# Designing a nanobody against a Roseovarius surface antigen domain-containing protein

Target sequence: MIHKRNFAHAVAIGVMVFMGAAPASANAILRDLDRSGMVQGDVNIMMRSAASLYSEGRGKVGDEVSWKNPNTRADGVVRIISVEGACVTLAHRFRPKGAEPTRGLRTKRCLMDGIWVLSAP

Starting nanobody, numbered sequentially rather than by an antibody scheme: EVQLVESGGGLVQTGDSLRLSCAASGSLDDAELSAWFRQAPGKQRELVARVDFLDKTKYADFAKVRFTISRDTAKQTVYLQMSSLRPEDTAVYYCAVIYGLGLYWGQGTQVTVSS

Backbone model:
């Protein structure tokens, strides 16, 4: 049960999905965020804000928080859209550099061994 | 990429105190969570303590009274202060940090408590 690897994996890879779908992993999500114009500081703020919704174990569907990075003007909102067992699914909407178009991302976090870790969607 | 290096383990006697350190190569100010885990021989790894970026802490029941987690963000170091050590605290102790989307682990430091 001990895992010292990157969180990885998953992602339905159907016939068409094999052509470009990547497993849902931290690296794949970071690459997508970088291509959207988000920088590491933006991602750190976004993910810490998301953690405020679920890390105490009392998160509910519809709970949300907004965030801003004053250095880059990036901003966004994160909302819990599902709670199933020891897992939450979060919907992120964000604007790199504070500008349109607003982008979207979903992430899933599961409680494993007392900490909330990224899971495959 | 964050690297974590634990230190401060060793052989001690029942009742002694010991402070473990975890030096991080990245900024702990940017970390979502810092934590200590332990694994005794033949047992599953278990959470000892965690501290988030708002300095809110949580402890396993066995650690609540005797152990304290803290951070020094100027030194990029996470600490576990252990007191009143018992033979059952014998384990490899691991530092863990969540940074961005990644979970990073140190190599572990052995703590052995003799009766």
């Amino acid at each position: 049960m001990i895992h010292k690897r990157n969180f990885a994996h998953a992602v339905a890879i159907g016939v068409m999905v094999f052509m470009g779908a990547a497993p849902a992993s931290a690296n794949a999500i970071l690459r997508d965020l970088d291509r959207s114009g988000m920088v590491q500081g933006d991602v750190n703020i976004m993910m810490r804000s998301a953690a405020s919704l679920y890390s105490e174990g009392r998160g509910k569907v519809g709970d949300e928080v907004s965030w801003k990075n004053p250095n880059t003007r990036a901003d966004g909102v994160v909302r819990i859209i599902s709670v199933e067992g020891a897992c939450v699914t979060l919907a992120h909407r964000f604007r790199p550099k504070g500008a349109e178009p607003t982008r979207g991302l979903r992430t899933k976090r599961c409680l494993m061994d007392g900490i909330w870790v990224l899971s495959a969607p | 990429e964050v690297q974590l290096v634990e230190s401060g383990g060793g052989l001690v006697q029942t009742g002694d105190s010991l402070r473990l350190s975890c030096a991080a190569s990245g900024s702990l100010d940017d970390a979502e969570l810092s934590a200590w885990f332990r694994q005794a021989p033949g047992k599953q790894r278990e959470l000892v303590a965690r501290v988030d970026f708002l300095d809110k802490t949580k402890y396993a029941d066995f650690a609540k009274v005797r152990f304290t987690i803290s951070r020094d963000t100027a030194k990029q170091t996470v600490y576990l202060q252990m007191s009143s050590l018992r033979p059952e605290d014998t384990a490899v102790y691991y530092c863990a940090v969540i940074y961005g989307l990644g979970l990073y682990w140190g190599q572990g430091t052995q703590v052995t408590v003799s009766s």

All structures here are computer models, and the effects on binding are predicted from them rather than measured.

## CDR1 and CDR2 along the target's helix

What does D30E+K56Y do, given that binder Asp30 grazes target Asn44 and Arg48, and binder Lys56 forms a salt bridge with target Glu56?

The mutant ranks far worse than the starting design, which remains the baseline. No reliable pose emerges. Tyrosine cannot supply the salt bridge's positive charge, a plausible cost, though the two swaps are not separated.

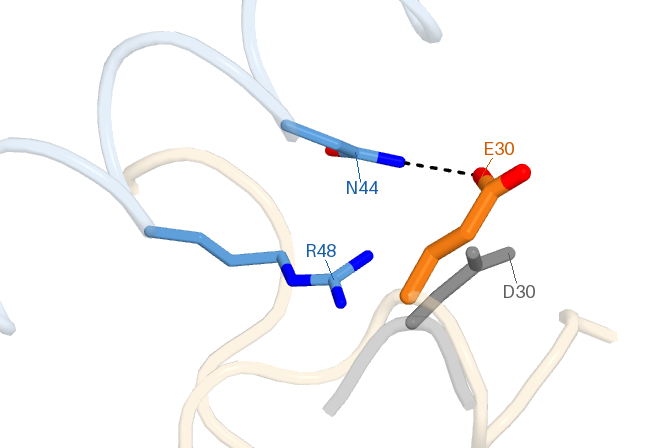
D30E near target Asn44 and Arg48, with the old side chain gray, the new one orange and target residues blue. These views use one predicted model apiece and draw its polar contacts as dashes; the description keeps to bonds found in a majority of the models.

How does A31W+K56R fare, replacing the same lysine along with binder Ala31, which lightly touches target Arg48?

It is predicted to bind more tightly and becomes the baseline. Arg56 keeps the salt bridge, packs against target Glu56 and hydrogen-bonds to target Ser55, while Trp31 only grazes Arg48. The pose shifts, adding a backbone hydrogen bond between binder Asp30 and target Arg48, and binder Tyr99 now packs against and hydrogen-bonds to target Asn44. Arginine's broad charged group may help by reaching neighboring partners, but Trp31 could also contribute.

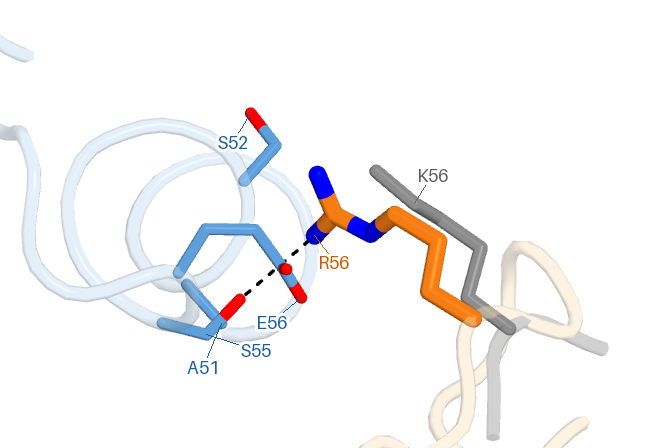
K56R beside target Ala51, Ser52, Ser55 and Glu56.

## CDR3, CDR1 and the target's strand at Ile115

Binder Leu103, in CDR3, rests against target Ile115. What follows from L103N?

The mutant ranks far worse and is dropped. Asn103 packs against target Val117 and Leu118 and hydrogen-bonds to the Leu118 backbone. In the shifted pose, binder Asp30 trades its bond with target Arg48 for contacts with Asn44, and binder Arg50 loses its bond to the backbone of target Gly114. This rearrangement may outweigh the gains, even though binder Asp52 moves clear of the like-charged target Glu56.

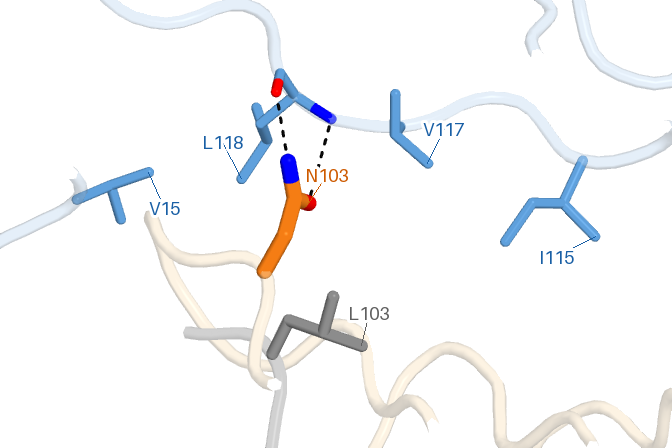
L103N with target Val15, Ile115, Val117 and Leu118.

What about D30S+L103F, where binder Asp30 has a backbone hydrogen bond with target Arg48 and Leu103 meets target Ile115?

Predicted binding is much weaker, and the model cannot place the binder with confidence. Phenylalanine is hydrophobic like leucine, but its rigid ring may fit poorly; the serine could also be responsible.

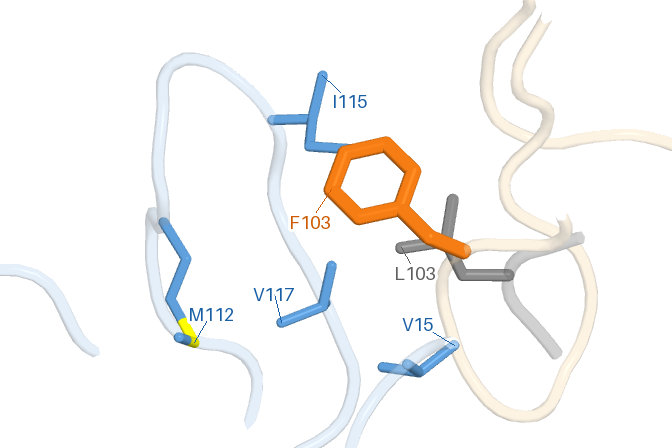
L103F laid onto the earlier pose, near target Met112, Ile115 and Val117.

Binder Gly102 has no steady target contact, while its neighbor Leu103 lies against target Ile115. How does G102K+L103E compare?

It ranks about the same, so the baseline stays. The pose shifts, Lys102 packs against target Leu30, and Glu103 just brushes target Val117. Packing by lysine's long carbon chain may offset the loss of leucine.

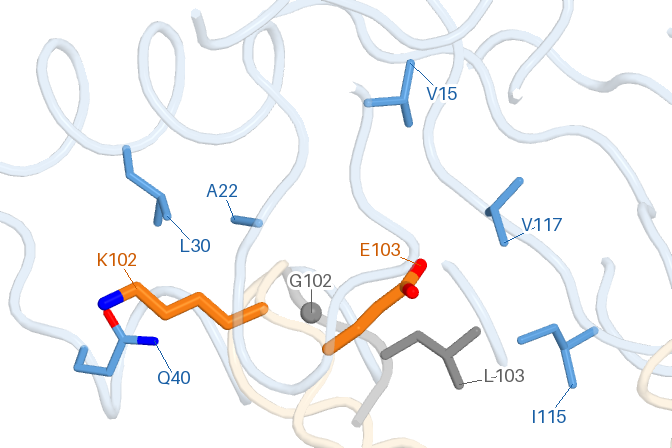
G102K+L103E with target Leu30, Ile115 and Val117.

Binder Ser34, in CDR1, makes no consistent contact with the target. What does S34I do?

This mutant ranks better, and Ile34 joins the baseline. The pose shifts, but isoleucine has no steady target contact either, so the contacts do not explain the gain. An effect on the binder's own packing is possible.

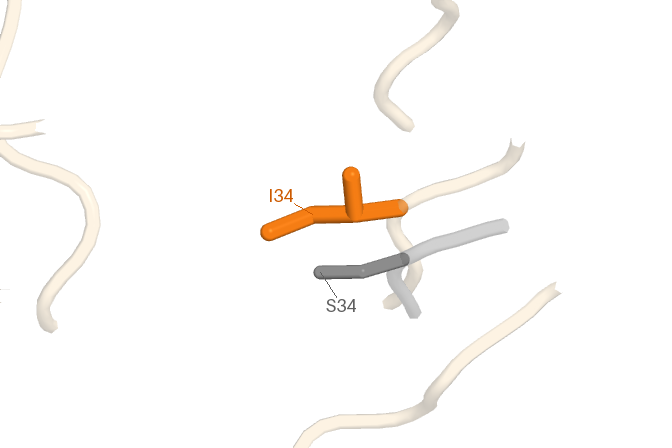
S34I, with no target residue close enough to be drawn.

L103I replaces the binder leucine lying against target Ile115 with its isomer. How does it rank?

It ranks far worse, and leucine stays. Ile103 only skims target Gly20, Ile115 and Val117, and binder Tyr99 loses its packing against target Gln40. Since size and hydrophobicity hardly change, branching nearer the backbone is the likely difficulty.

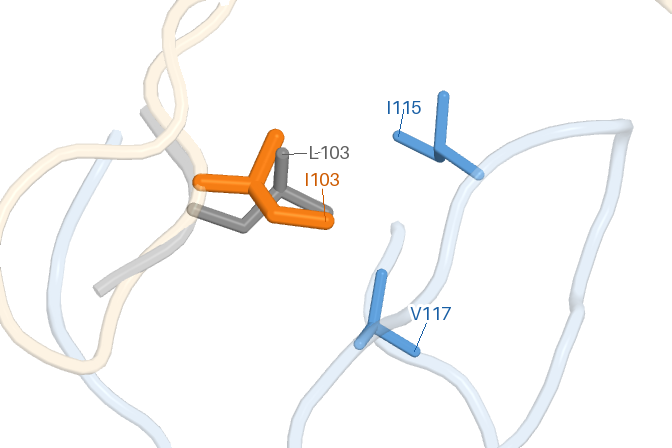
L103I beside target Ile115 and Val117.

## The loops around target Asn44, Glu56 and Ile115

Binder Arg56 engages target Ser55 and Glu56, and binder Gly100 has a backbone hydrogen bond to target Asn44. What comes of R56Y+G100V?

The mutant is predicted to bind far more weakly, with no dependable pose. Tyrosine removes the charge that pairs with Glu56, and valine may crowd or restrict CDR3 where its backbone approaches the target. Either could account for the result.

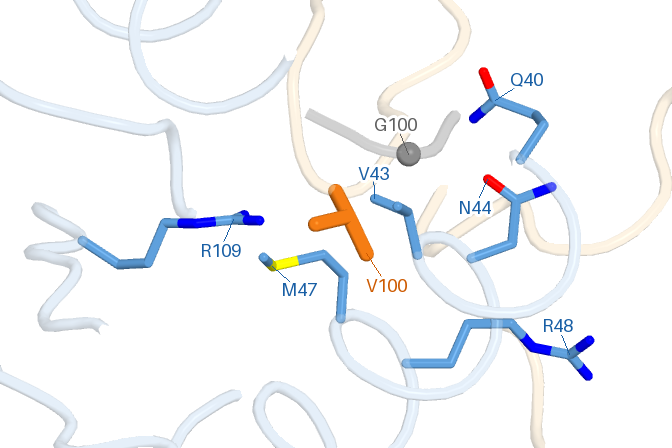
G100V laid onto the earlier pose, near target Val43, Asn44, Met47 and Arg109.

What happens with W31I+L103P, when binder Trp31 grazes target Arg48 and Leu103 sits against target Ile115?

The pair ranks far worse. Ile31 still grazes Arg48, while Pro103 packs against target Val117. As the pose moves, binder Gly100 gains a backbone hydrogen bond to target Arg109, but binder Glu32 stops packing against Arg48. Proline's constrained backbone may reshape CDR3, although losing tryptophan could matter too.

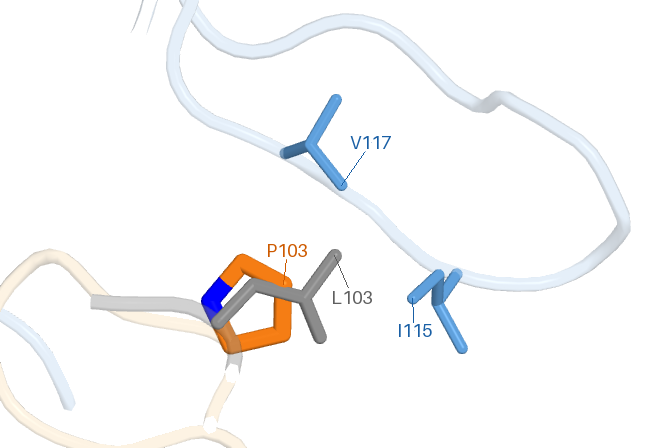
L103P near target Ile115 and Val117.

Binder Tyr99 packs against target Gln40 and Asn44 and hydrogen-bonds to the latter. What is the effect of Y99G?

Much weaker binding is predicted, and no trustworthy pose is found. Glycine has no side chain to offer Asn44 and makes a loop more flexible, both plausible reasons for the loss.

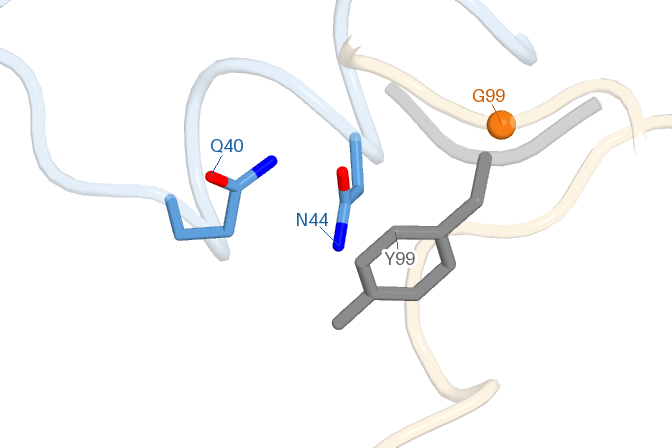
Y99G laid onto the earlier pose, beside target Gln40 and Asn44.

In CDR1, Asp29 has a backbone hydrogen bond with target Arg48, and binder Leu33 touches target Ile115. How does D29S+L33F fare?

It ranks far below the baseline, and its placement is uncertain. Serine could in principle keep a backbone bond, so crowding of Ile115 by the larger ring is a reasonable guess, but neither swap is tested alone.

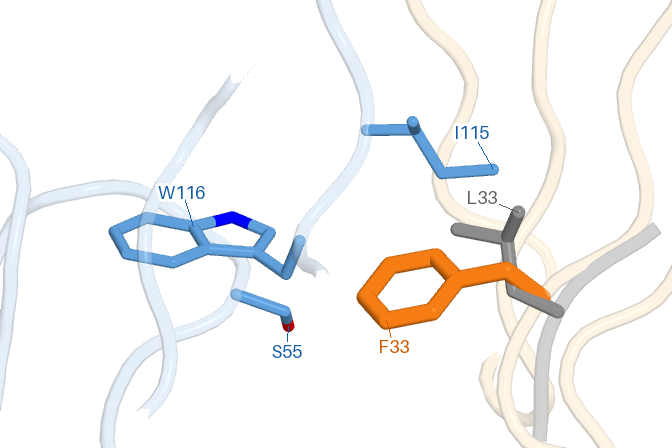
L33F with target Ser55, Ile115 and Trp116.

What does L54W+Y99H do, given that binder Leu54 has no steady target partner and Tyr99 contacts target Gln40 and Asn44?

The mutant is predicted to bind much more weakly and yields no convincing pose. Histidine can form hydrogen bonds but may not present them suitably to Asn44. Alternatively, the bulky tryptophan may be hard to accommodate in CDR2.

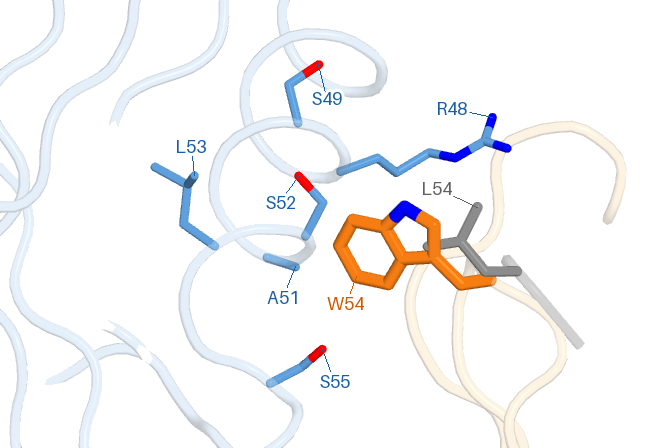
L54W laid onto the earlier pose, near target Arg48, Ala51, Ser52 and Ser55.

L54F+L103W puts aromatic rings in place of binder Leu54, which lacks a steady contact, and Leu103, which meets target Ile115. What results?

The ranking is far worse, with no pose reliable enough to read contacts from. Tryptophan may be too large for the leucine's place beside the target strand, though Phe54 may share the responsibility.

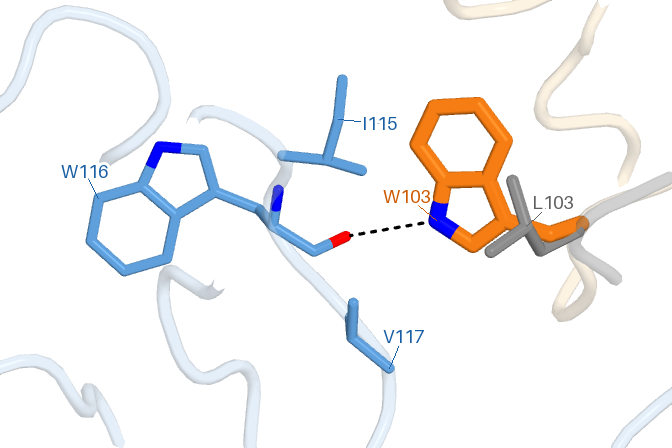
L103W beside target Ile115, Trp116 and Val117.

Binder Ile98 makes only glancing contact with target Arg109, Trp116 and Val117. How does I98F compare?

Binding is predicted to be far weaker, and the model settles on no clear arrangement. The ring may crowd the interface or disturb the shape of CDR3. Light contact with the target need not mean spare room.

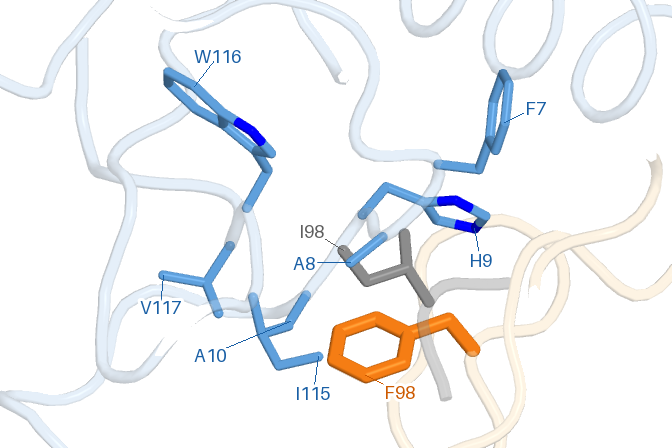
I98F with target Phe7, Ile115, Trp116 and Val117.

## CDR2, CDR3 and the target's Arg48

Binder Trp31 brushes target Arg48, and binder Phe53 packs against it. What follows from W31Y+F53D?

This mutant ranks far worse and is set aside. In a shifted pose, Asp53 packs against Arg48 and forms a salt bridge with it, while Tyr31 touches it only lightly. The contacts alone do not explain the drop. Perhaps the salt bridge fails to repay the loss of aromatic packing and the cost of stripping water from aspartate.

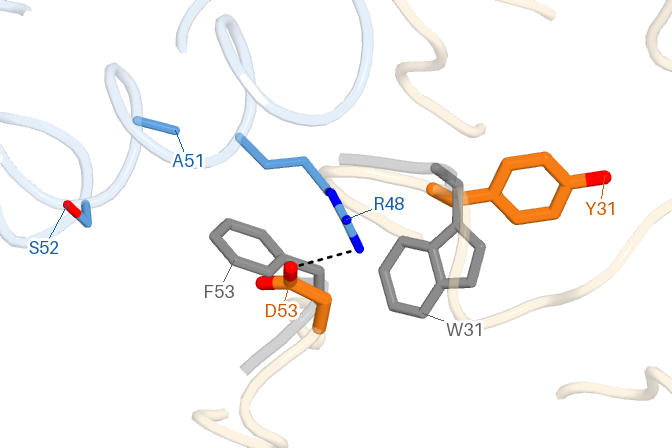
W31Y+F53D near target Arg48, Ala51 and Ser52.

How does L54N+L103R fare, making polar both binder Leu54, without a steady contact, and Leu103, against target Ile115?

It is predicted to bind far more weakly. Asn54 finds no steady partner, and Arg103 merely skims target Asn6, Ala21 and Ile115 through Val117. The pose shifts, so binder Ile98 packs against Ile115 and the Gly100 backbone bonds to target Arg109. However, binder Glu32 and Tyr99 lose their packing against target Arg48 and Gln40 respectively, and binder Arg56 loses its bond to target Ser55. Accommodating the long arginine may unsettle the wider interface.

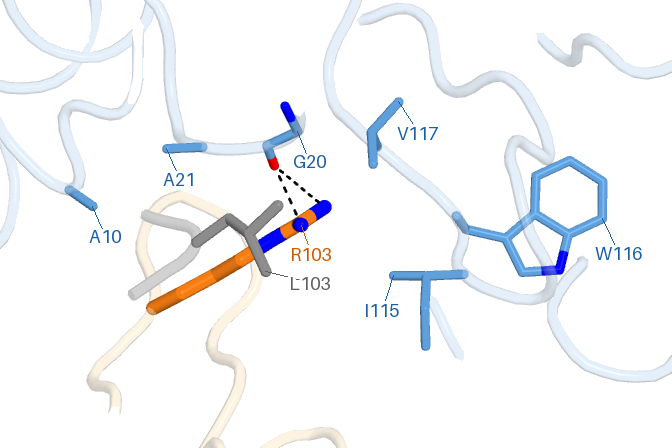
L103R with target Ala21, Ile115, Trp116 and Val117.

R56K+L103V alters binder Arg56, which engages target Ser55 and Glu56, and Leu103, which contacts target Ile115. Where does it rank?

It ranks worse, and the baseline holds. Lys56 retains only the salt bridge, and Val103 packs against target Val117. With the pose shifted, binder Ile98 meets Ile115 and binder Asp29 gains a backbone hydrogen bond with target Asn44. The result fits an advantage for arginine's extra contacts, but the shorter, branched valine could equally be the cause.

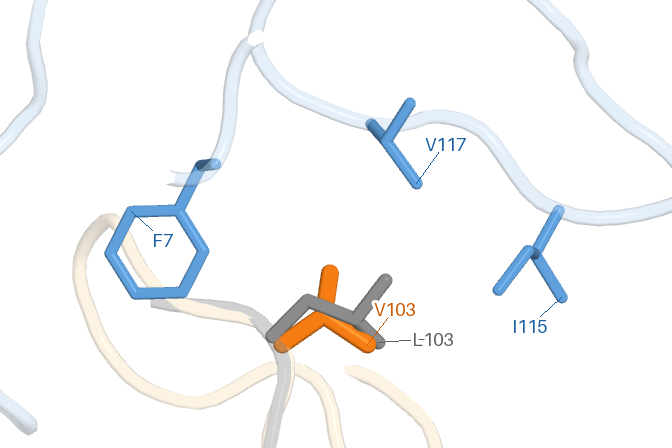
L103V near target Phe7, Ile115 and Val117.

## CDR1 and CDR3 at the target's Asn44

Binder Asp29 has a backbone hydrogen bond with target Arg48, while Tyr99 packs against target Gln40 and Asn44 and bonds to Asn44. What does D29N+Y99E do?

The mutant is predicted to bind more tightly, and both swaps enter the baseline. Glu99 keeps the packing and hydrogen bond with Asn44, while Asn29 only grazes Arg48. The pose shifts, binder Gly100 gains a backbone bond to target Arg109, and binder Leu103 no longer packs against target Ile115. Reaching Asn44 appears to matter more than having a ring at position 99, though neither swap can take the credit alone.

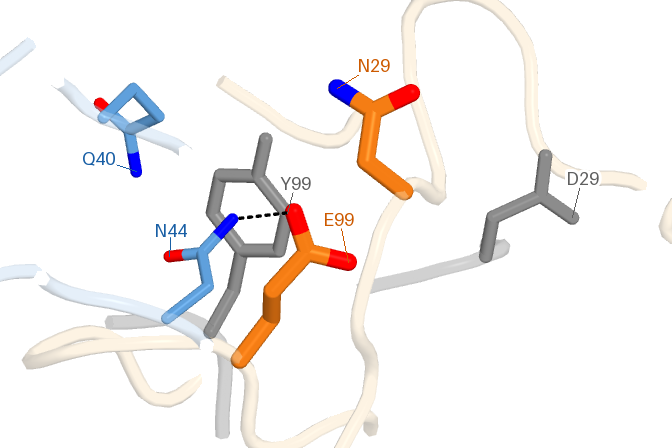
D29N+Y99E with target Gln40 and Asn44.

Binder Asp30 now packs against target Asn44 and forms a salt bridge with Arg48, while binder Leu103 skims target Val17, Phe18, Ile115 and Val117. What comes of D30E+L103W?

It ranks far worse, without a credible pose, and neither swap is kept. Glutamate's extra length may misalign the salt bridge, or tryptophan may crowd the strand. Both swaps appeared in earlier poorly ranked mutants, but never alone.

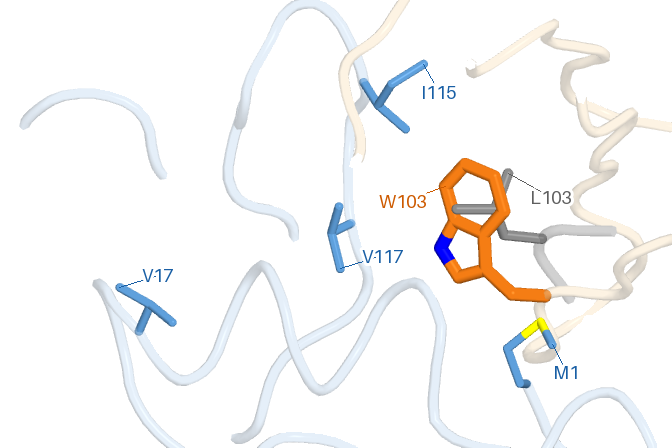
L103W beside target Met1, Val17, Ile115 and Val117.

## The whole interface

The best design carries D29N+A31W+S34I+K56R+Y99E. It ranks far better than the start, and its interface is predicted with moderate confidence.

Its sequence: EVQLVESGGGLVQTGDSLRLSCAASGSLNDWELIAWFRQAPGKQRELVARVDFLDRTKYADFAKVRFTISRDTAKQTVYLQMSSLRPEDTAVYYCAVIEGLGLYWGQGTQVTVSS

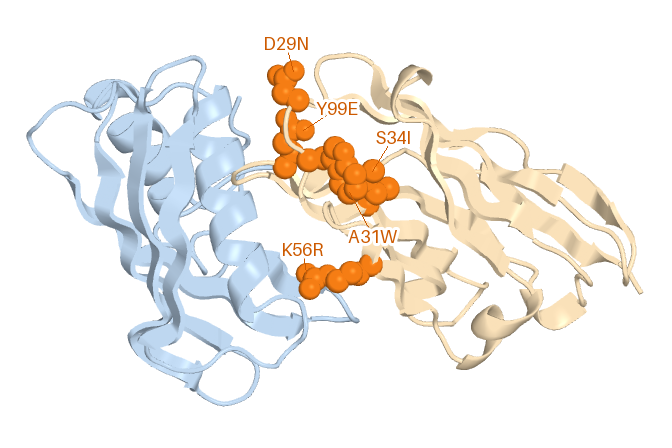
The final complex, with the target pale blue, the binder pale orange and side chains that differ from the start as orange spheres.

Along the target's helix and the adjoining loop, the predictions favor well-placed polar groups. Binder Asp30 pairs with target Arg48, Glu99 hydrogen-bonds to target Asn44, and Arg56 engages target Ser55 and Glu56. Binder Glu32 and the aromatic Phe53 pack against Arg48, while the backbone of Gly100 reaches target Asn44 and Arg109.

Elsewhere the favored design relies mostly on hydrophobic side chains. Binder Leu101 sits among target Ile29, Leu30, Val43, Met47 and Leu118, and binder Leu33 and Phe37 cover target Ile115. Binder Leu47 packs against target Gly114, whose backbone bonds to binder Arg50. Of these binder positions only 33 was varied, so their importance is inferred from the modelled contacts.

The predictions also favor isoleucine at binder positions 34 and 98 and leucine at 103, despite little direct contact in the final model. Only glutamate, accompanied by Lys102, matched that leucine. They disfavor glycine at 99, phenylalanine at 98, and asparagine or isoleucine at 103. Less certainly, because the swaps came in pairs, they argue against removing the positive charge at 56 or the ring at 53, and against adding bulk at 30, 33, 54, 100 or 103.